Q: A phenylalanine on one of the target's loops sits against a cluster of binder side chains. Which proteins are these?

A: The target is an NTF2 fold immunity protein from Pseudomonas, and its partner is an 86-residue minibinder. Every structure and outcome here is a computed prediction, with no laboratory measurement behind it.

Q: Take this as the target: MSDALTVLKDFMTEMNEWENEYYDLLMKHIECGEDTELIDDQYIEKLKTILERHVLNVGKNYRKLISLNSGSPTTYNFERDVIKPIESTPKQITSLHQQSVGFKNEFKITLKKLEATWKISNRQLLDENDKWYPASI

And this as the starting binder: MSIKEELLEELRKLKKEDPENAKVVLQLASNDDPTKSQVEEILEKAPDISPALLTALIYLAKERNPYHADEIEKVFIKKLKELKKK

Here is the predicted structure of the unmutated complex.
């Protein structure tokens, strides 16, 4: 039982809620033709809170704040998806994340320990050639 | 009008005209992490996607996933060329 897996679970749970809520609002705006800018501000702040809590602000980890998007099925769902830790050191844990529905992508999610806090440092996507490429969070 | 707003407007138009095709396109538009193969498979299921919608998807793929944007762009451009030959 690692504190890192708890952080990963909390991140995925919070993102799943964010994704579901934002997707519902996007669908309403597509149906009604309404401007999304005011709703985007609220959801930027919610997403920023999640990222600051669970994700290191390095590289392009916070890029989703620039162009909000959400879909169905959601990217992250801890109860739905398969999480398998594959590498562990005292300061770094890497897990495989297999989406069970939708595109069924496979990711590597790496968490690093800074002082007493675990945070997500990067994510990688497995492509069709079995190569791992960086992925946004 | 931003590219995201343009995409949403084109999706709204498509949903009125061809709801089944709109579902396929929405699957692409709403996923930040498609592989090249996944984009190819989805585009084969959406034969009547408009050039305007494809153009918006190309720009948004670059904005949303800069790590894979060049490969995804090639697939979209190939589809645009196929549509112009019809």
């Amino acid at each position: 039982m690692s504190d890192a897996l708890t952080v990963l679970k909390d991140f995925m749970t919070e993102m799943n809620e964010w994704e579901n809520e934002y997707y519902d609002l996007l669908m309403k705006h597509i149906e009604c033709g309404e401007d999304t800018e005011l709703i985007d501000d609220q959801y930027i702040e919610k997403l920023k809170t999640i990222l600051e809590r669970h994700v290191l602000n390095v590289g392009k980890n916070y890029r989703k704040l620039i162009s909000l998007n959400s879909g169905s099925p959601t990217t992250y769902n801890f109860e739905r998806d398969v999480i398998k830790p594959i590498e562990s050191t005292p300061k770094q844990i890497t897990s495989l994340h297999q989406q069970s529905v939708g595109f069924k992508n496979e990711f590597k999610i790496t968490l690093k320990k800074l002082e007493a806090t675990w945070k997500i440092s990067n994510r990688q996507l497995l492509d069709e050639n079995d190569k791992w490429y960086p992925a946004s969070i | 009008m931003s590219i995201k707003e343009e995409l949403l407007e084109e999706l709204r138009k498509l949903k009125k005209e061809d709801p089944e095709n709109a579902k396929v396109v929405l699957q692409l538009a709403s996923n930040d992490d498609p592989t090249k193969s996944q984009v190819e498979e989805i585009l084969e299921k959406a034969p009547d996607i408009s050039p305007a919608l494809l153009t918006a998807l190309i720009y948004l793929a670059k904005e949303r996933n800069p790590y894979h944007a060049d490969e995804i762009e090639k697939v979209f451009i190939k589809k645009l060329k196929e549509l112009k030959k019809k």

Each candidate changes the parent, the best binder so far. How does L11F, D32G, E63K and Y67F fare?

A: It underperforms badly in silico, with no reliable pose. Glycine cannot keep loop residue D32's salt bridge to target K64, and F67 lacks the hydroxyl of a tyrosine resting on target K60, P134 and A135. No single cause can be picked out.

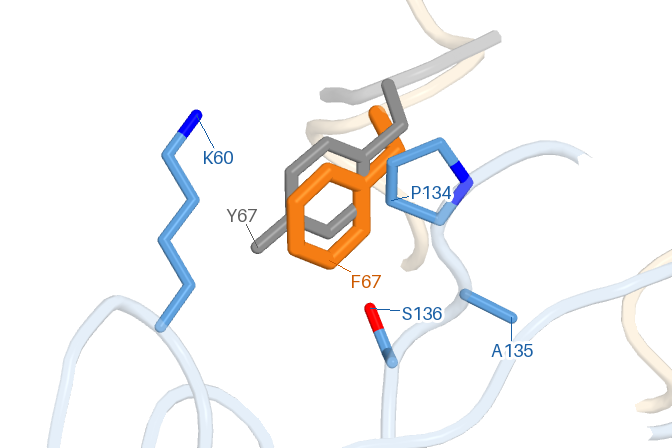
Y67F near target K60, P134 and A135, with the old side chain gray, the new one orange and target residues blue. These views use one predicted model apiece and draw its polar contacts as dashes; the text counts only contacts that most of the models share.

Q: What about L11I, R12H, A29P and Y67L?

A: Predicted affinity is far lower, and again the pose is uncertain. Binder A29 hydrogen-bonds through its backbone to target N69, and proline may distort helix 2 there. Leucine also removes the ring lying against target P134.

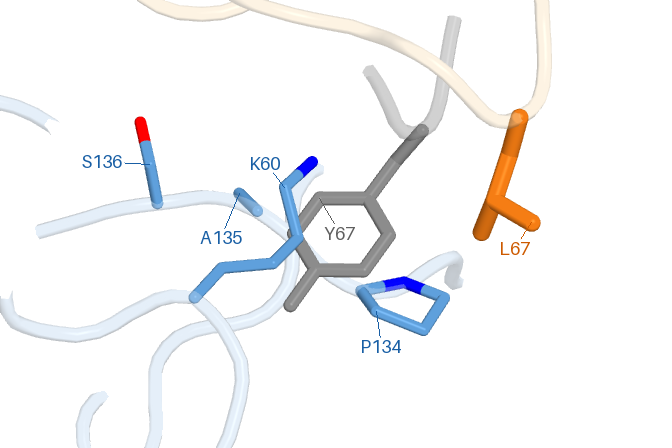
Y67L beside target K60, P134 and A135.

Q: And E5Q, K15Y, P34V and H68R?

A: This candidate outperforms the start in silico and becomes the parent. In helix 1, Q5 removes a negative charge near target D35, while Y15 trades a salt bridge with target E31 for a hydrogen bond and packing on E31 and I30. V34 still rests on target F103, and R68 leaves target Y133 to bond with P134's backbone. Relieved repulsion and broader packing may both help.

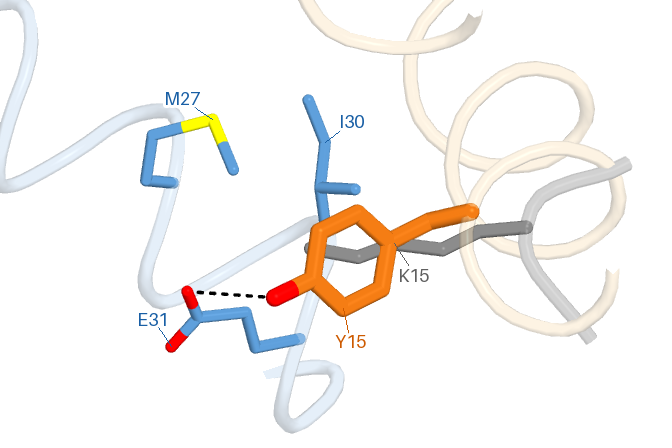
K15Y with target M27, I30 and E31.

Q: Next, R12Q, K23W, Q27Y and L60I?

A: It is far inferior by the score. Binder R12 lies along target I30, C32 and G33 and bonds to E31's backbone; glutamine keeps only I30. W23 loses target M27, Y27 moves from target F103 toward P73, and position 60 stays off the interface.

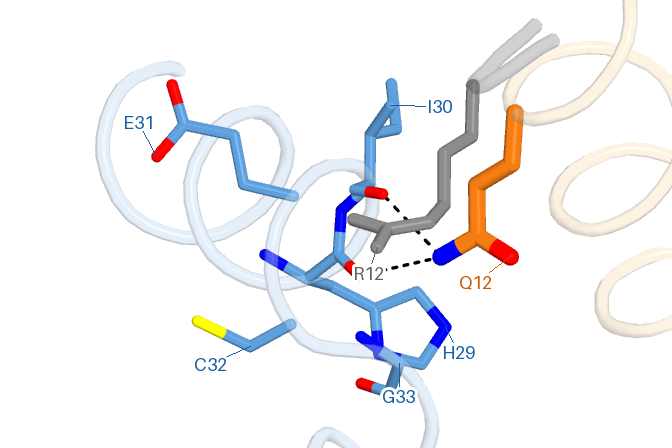
R12Q beside target I30, E31, C32 and G33.

Q: How do R12T, Q27G, S37N and Q38K do?

A: Predicted affinity drops sharply. T12 retains only target I30, and G27 hardly reaches target F103. In helix 3, N37 still bonds to target E128, but K38 loses the hydrogen bond to target N105. Shortening 12 and 27 plausibly thins both patches.

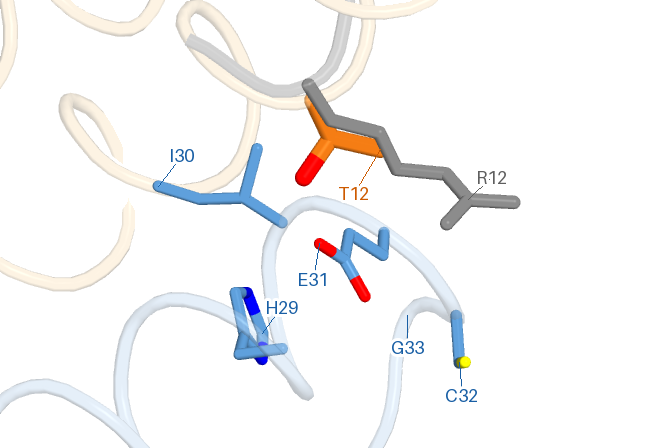
R12T beside target I30, E31, C32 and G33.

Q: Suppose the changes are R12W, V34W, E63L and P66E?

A: They underperform by a wide margin in silico. W12 keeps target I30 and G33, and E66 forms a salt bridge with target K60. However, W34 only skims target F103, and L63 loses its backbone bond to target R63. Extra bulk apparently brings no closer fit.

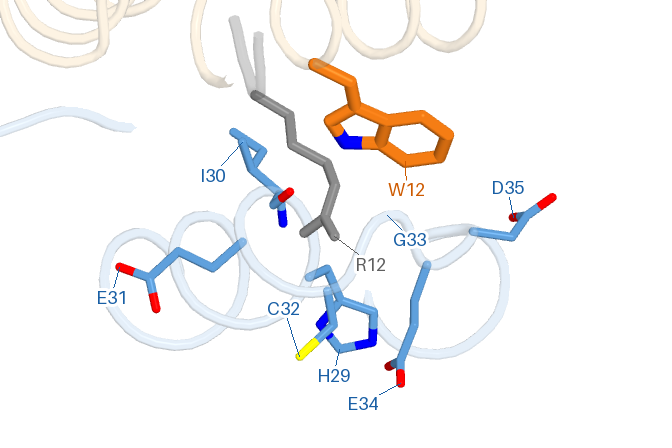
R12W along target I30 through D35.

Q: What does L26Q do alone?

A: It is superior by the score and is carried forward. The helix 2 leucine packs against target Y23 and I30, whereas glutamine only brushes them. Binder A29 regains a backbone bond to target N69, and Q5 bonds to target T36. The helices may settle differently, since glutamine's own contacts do not explain the gain.

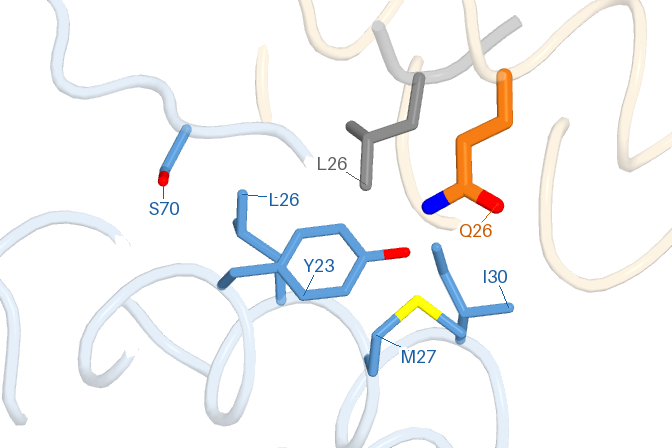
L26Q among target Y23, M27, I30 and S70.

Q: Now L8R, N31Q, Q38D and P66E?

A: Predicted affinity is higher, making this the new parent. The pose shifts. Like the leucine, R8 packs on target L26, but it also bonds to target Y22 and T36 and pairs with D40, replacing binder K4 at Y22 and D40. A long, charged side chain seems suited to this greasy patch with a polar rim. Q31 adds a bond to target T75, D38 keeps target F103 and N105, and E66 gives up most of proline's packing. The credit cannot be divided.

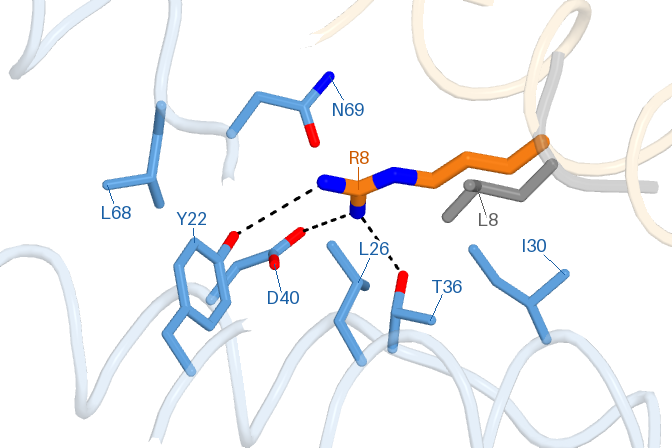
L8R with target Y22, L26, I30, T36 and D40.

Q: What follows from R8H, L11F, K23Y and A29R?

A: Much lower predicted affinity. H8 still hydrogen-bonds to target D40 but loses the salt bridge, along with target Y22 and T36, probably for lack of reach and charge. F11 and Y23 find no lasting partner, while R29 keeps the backbone bond to target N69.

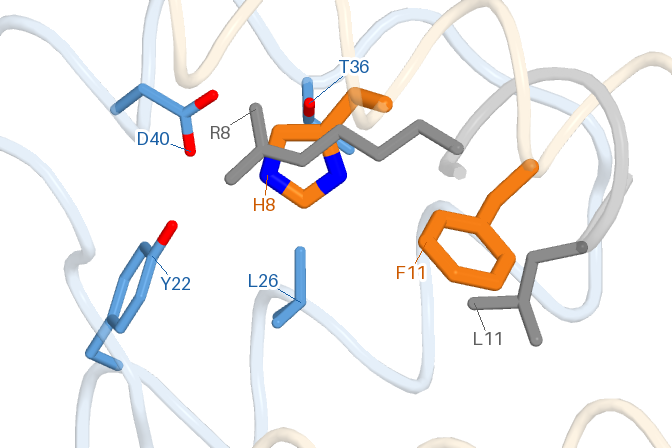
R8H and L11F near target Y22, L26, T36 and D40, with the old binder overlaid on the new pose.

Q: How about Y15Q, V34L, T35S and Y67W?

A: The candidate is markedly inferior by the score and has no trustworthy pose. The parent's Y15 covers target M27 and E31, its T35 sits on target L125 and D127, and its Y67 lies against target Y133 and P134. Any of these fits could be disturbed.

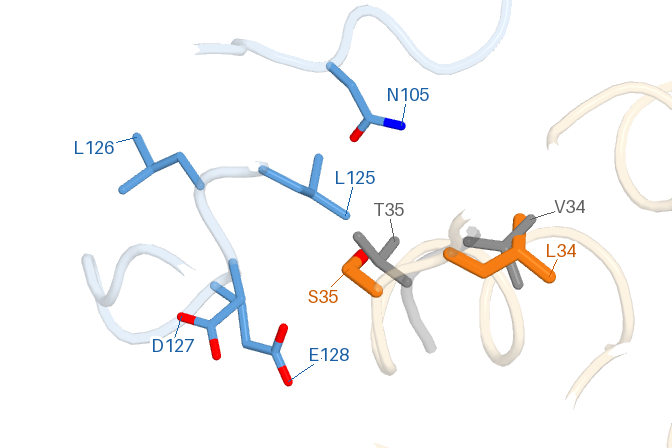
T35S and V34L near target N105 and L125 through E128.

Q: And A29M, D33E, E63D and R68N?

A: It underperforms in silico. N68 loses arginine's salt bridge to target E128 and its packing on Y133, a likely cost. Loop residue E33 switches its salt bridge from target K60 to R63, M29's backbone bonds to target S70 instead of N69, and D63 remains peripheral.

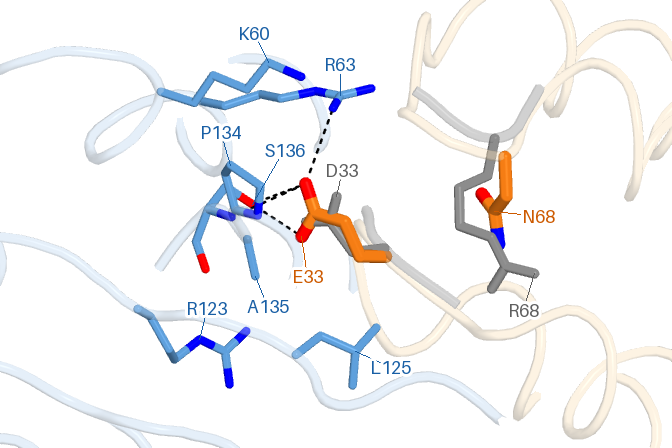
D33E and R68N near target K60, R63, P134 and S136.

Q: Where do Y15N, K23E, E41L and E63K land?

A: Far below the parent in predicted affinity. Without the tyrosine ring, N15 leaves target M27 and scarcely meets E31. E23 and L41 lose already faint contacts, and K63's backbone bond to target R63 apparently cannot compensate.

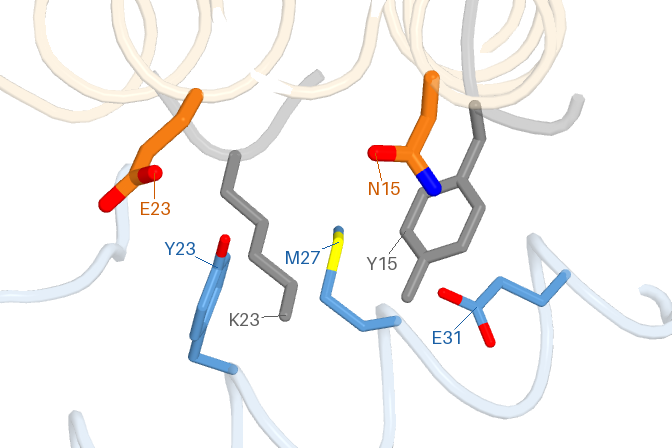
Y15N and K23E near target Y23, M27 and E31.

Q: Consider Q27V, A29N, T35S and E41V.

A: These underperform severely in silico, leaving the pose unresolved. The parent's Q27 rests on target F103 and its A29 bonds to N69. Valine and asparagine favor helices less, so helix 2 might suffer, though that is only a guess.

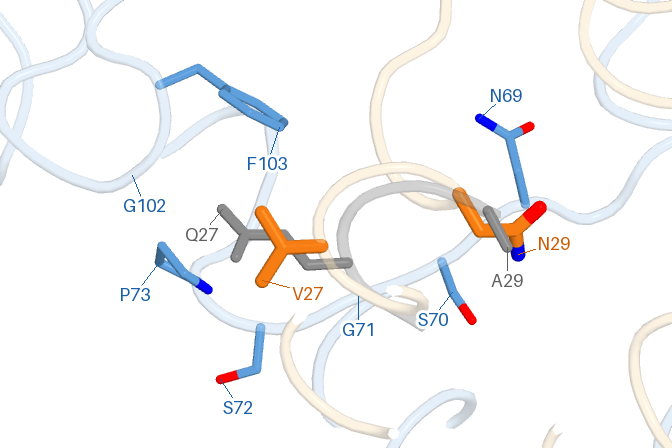
Q27V and A29N near target N69, S70, P73 and F103.

Q: What of K4H, R12N, Y15L and Q31F?

A: Predicted affinity is much lower. H4 loses lysine's bonds to the backbone of target S67 and L68. N12 and L15 touch only target I30, and F31 abandons target T75 and F103. Helix 1 seems to need long side chains with polar tips.

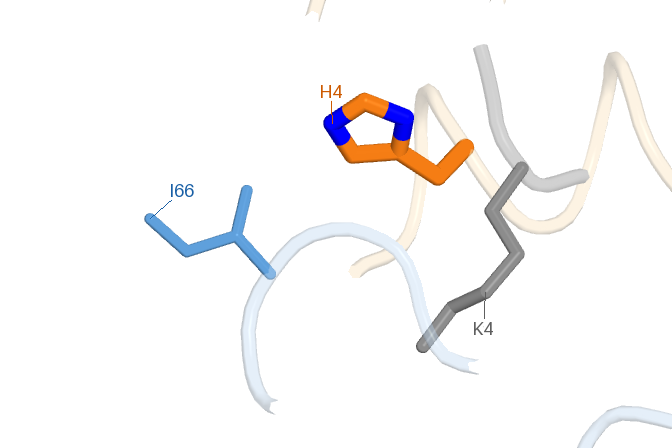
K4H near target I66, with the old binder overlaid on the new pose.

Q: Then A29S, S30D, K36R and R68Y?

A: This set is greatly inferior by the score. S29 loses the backbone bond to target N69, and D30 slides from N69 toward G71. R36 remains marginal, while Y68 holds neither target E128 nor Y133, again suggesting that arginine suits that spot.

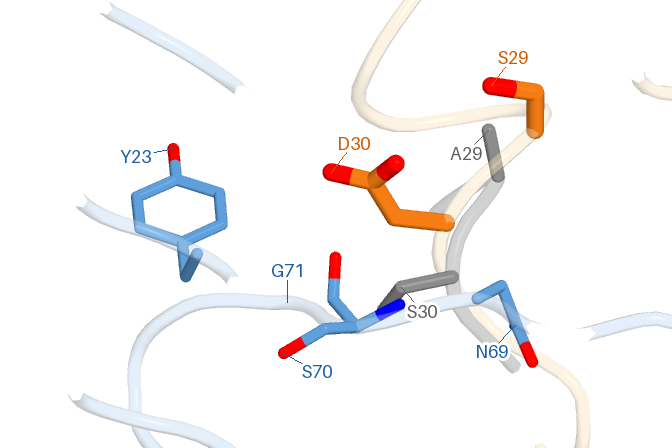
S30D and A29S against target N69, S70 and G71.

Q: How does Q27N, S30G, D33A and D38N compare?

A: It is inferior by the score. A33 still touches target A135 but has no carboxylate for K60 or S136, which may be costly. G30 loosens against target N69 and S70, N27 exchanges target F103 for S72, and N38 preserves aspartate's contacts.

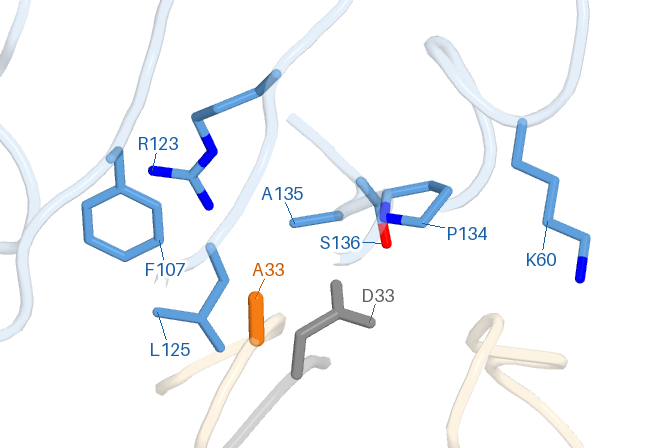
D33A near target K60, A135 and S136.

Q: And K4R, S30Q, D38E and I42Q?

A: Predicted affinity falls steeply, which the changed residues' contacts do little to explain. R4 gains a salt bridge to target D40, and E38 and Q42 keep target F103. Q30 stays on target S70, but binder Q26 loses its bonds to that loop, perhaps through crowding.

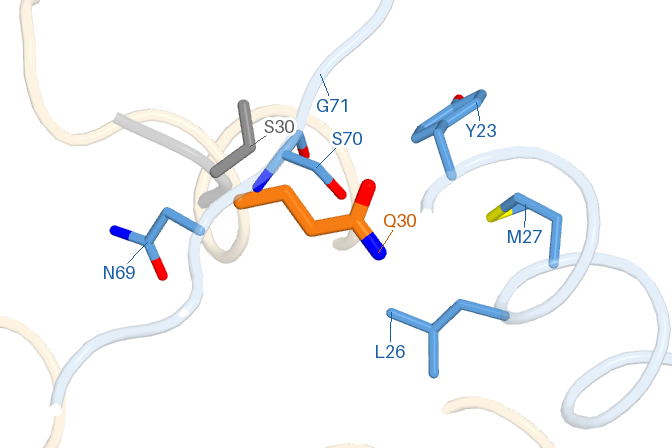
S30Q beside target N69, S70 and G71.

Q: What happens with R8E, Q27E, Q31M and I42L?

A: The candidate underperforms heavily in silico, and the pose moves. E8 loses arginine's bonds, and its negative charge probably sits poorly near target D40. E27 and M31 both leave target F103, although L42 stays on it.

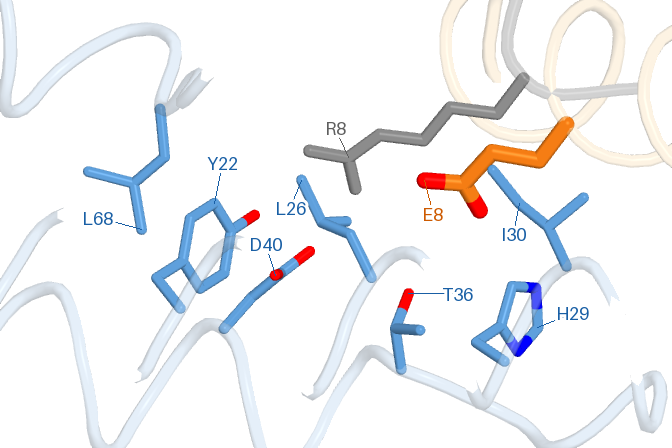
R8E near target Y22, L26, T36 and D40.

Q: Which design is best overall?

A: The one carrying E5Q, L8R, K15Y, L26Q, N31Q, P34V, Q38D, P66E and H68R. Its modelled interface is confident, and its predicted affinity is far higher than the start's.

Its sequence is: MSIKQELREELRKLYKEDPENAKVVQQLASQDDVTKSDVEEILEKAPDISPALLTALIYLAKERNEYRADEIEKVFIKKLKELKKK

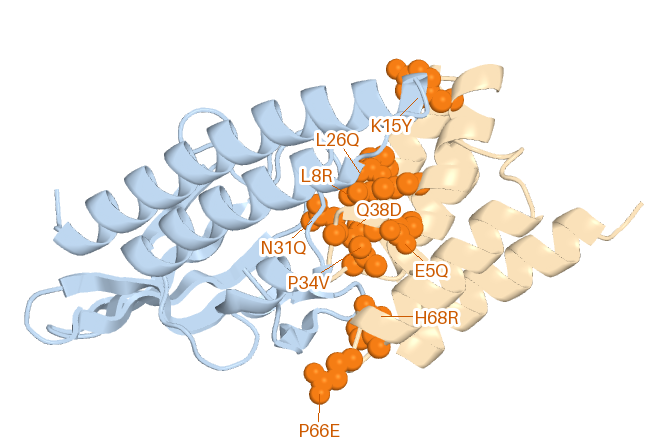
The final complex, with the target pale blue, the binder pale orange and the changed side chains as orange spheres.

Q: So what does this target want from a binder?

A: The predictions favor long side chains with polar tips on helix 1: K4 for the target's S67 and L68 backbone, R8 for Y22, T36 and D40, R12 along I30, and Y15 over M27 and E31. Opposite the target's N69 and S70, they favor glutamine at 26 and small residues at 29 and 30. Target F103 is cradled by binder Q27, L28, Q31, D38 and I42. Charges match at the edge, with binder D33 facing target K60 and binder R68 facing target E128, while binder Y67 rests on target Y133 and P134.

They disfavor shortening the helix 1 contacts, placing an acid at 8, removing the charge at 33 or 68, and pulling side chains off target F103. Only L26Q appears in isolation, so the other preferences are inferred from changes made in groups.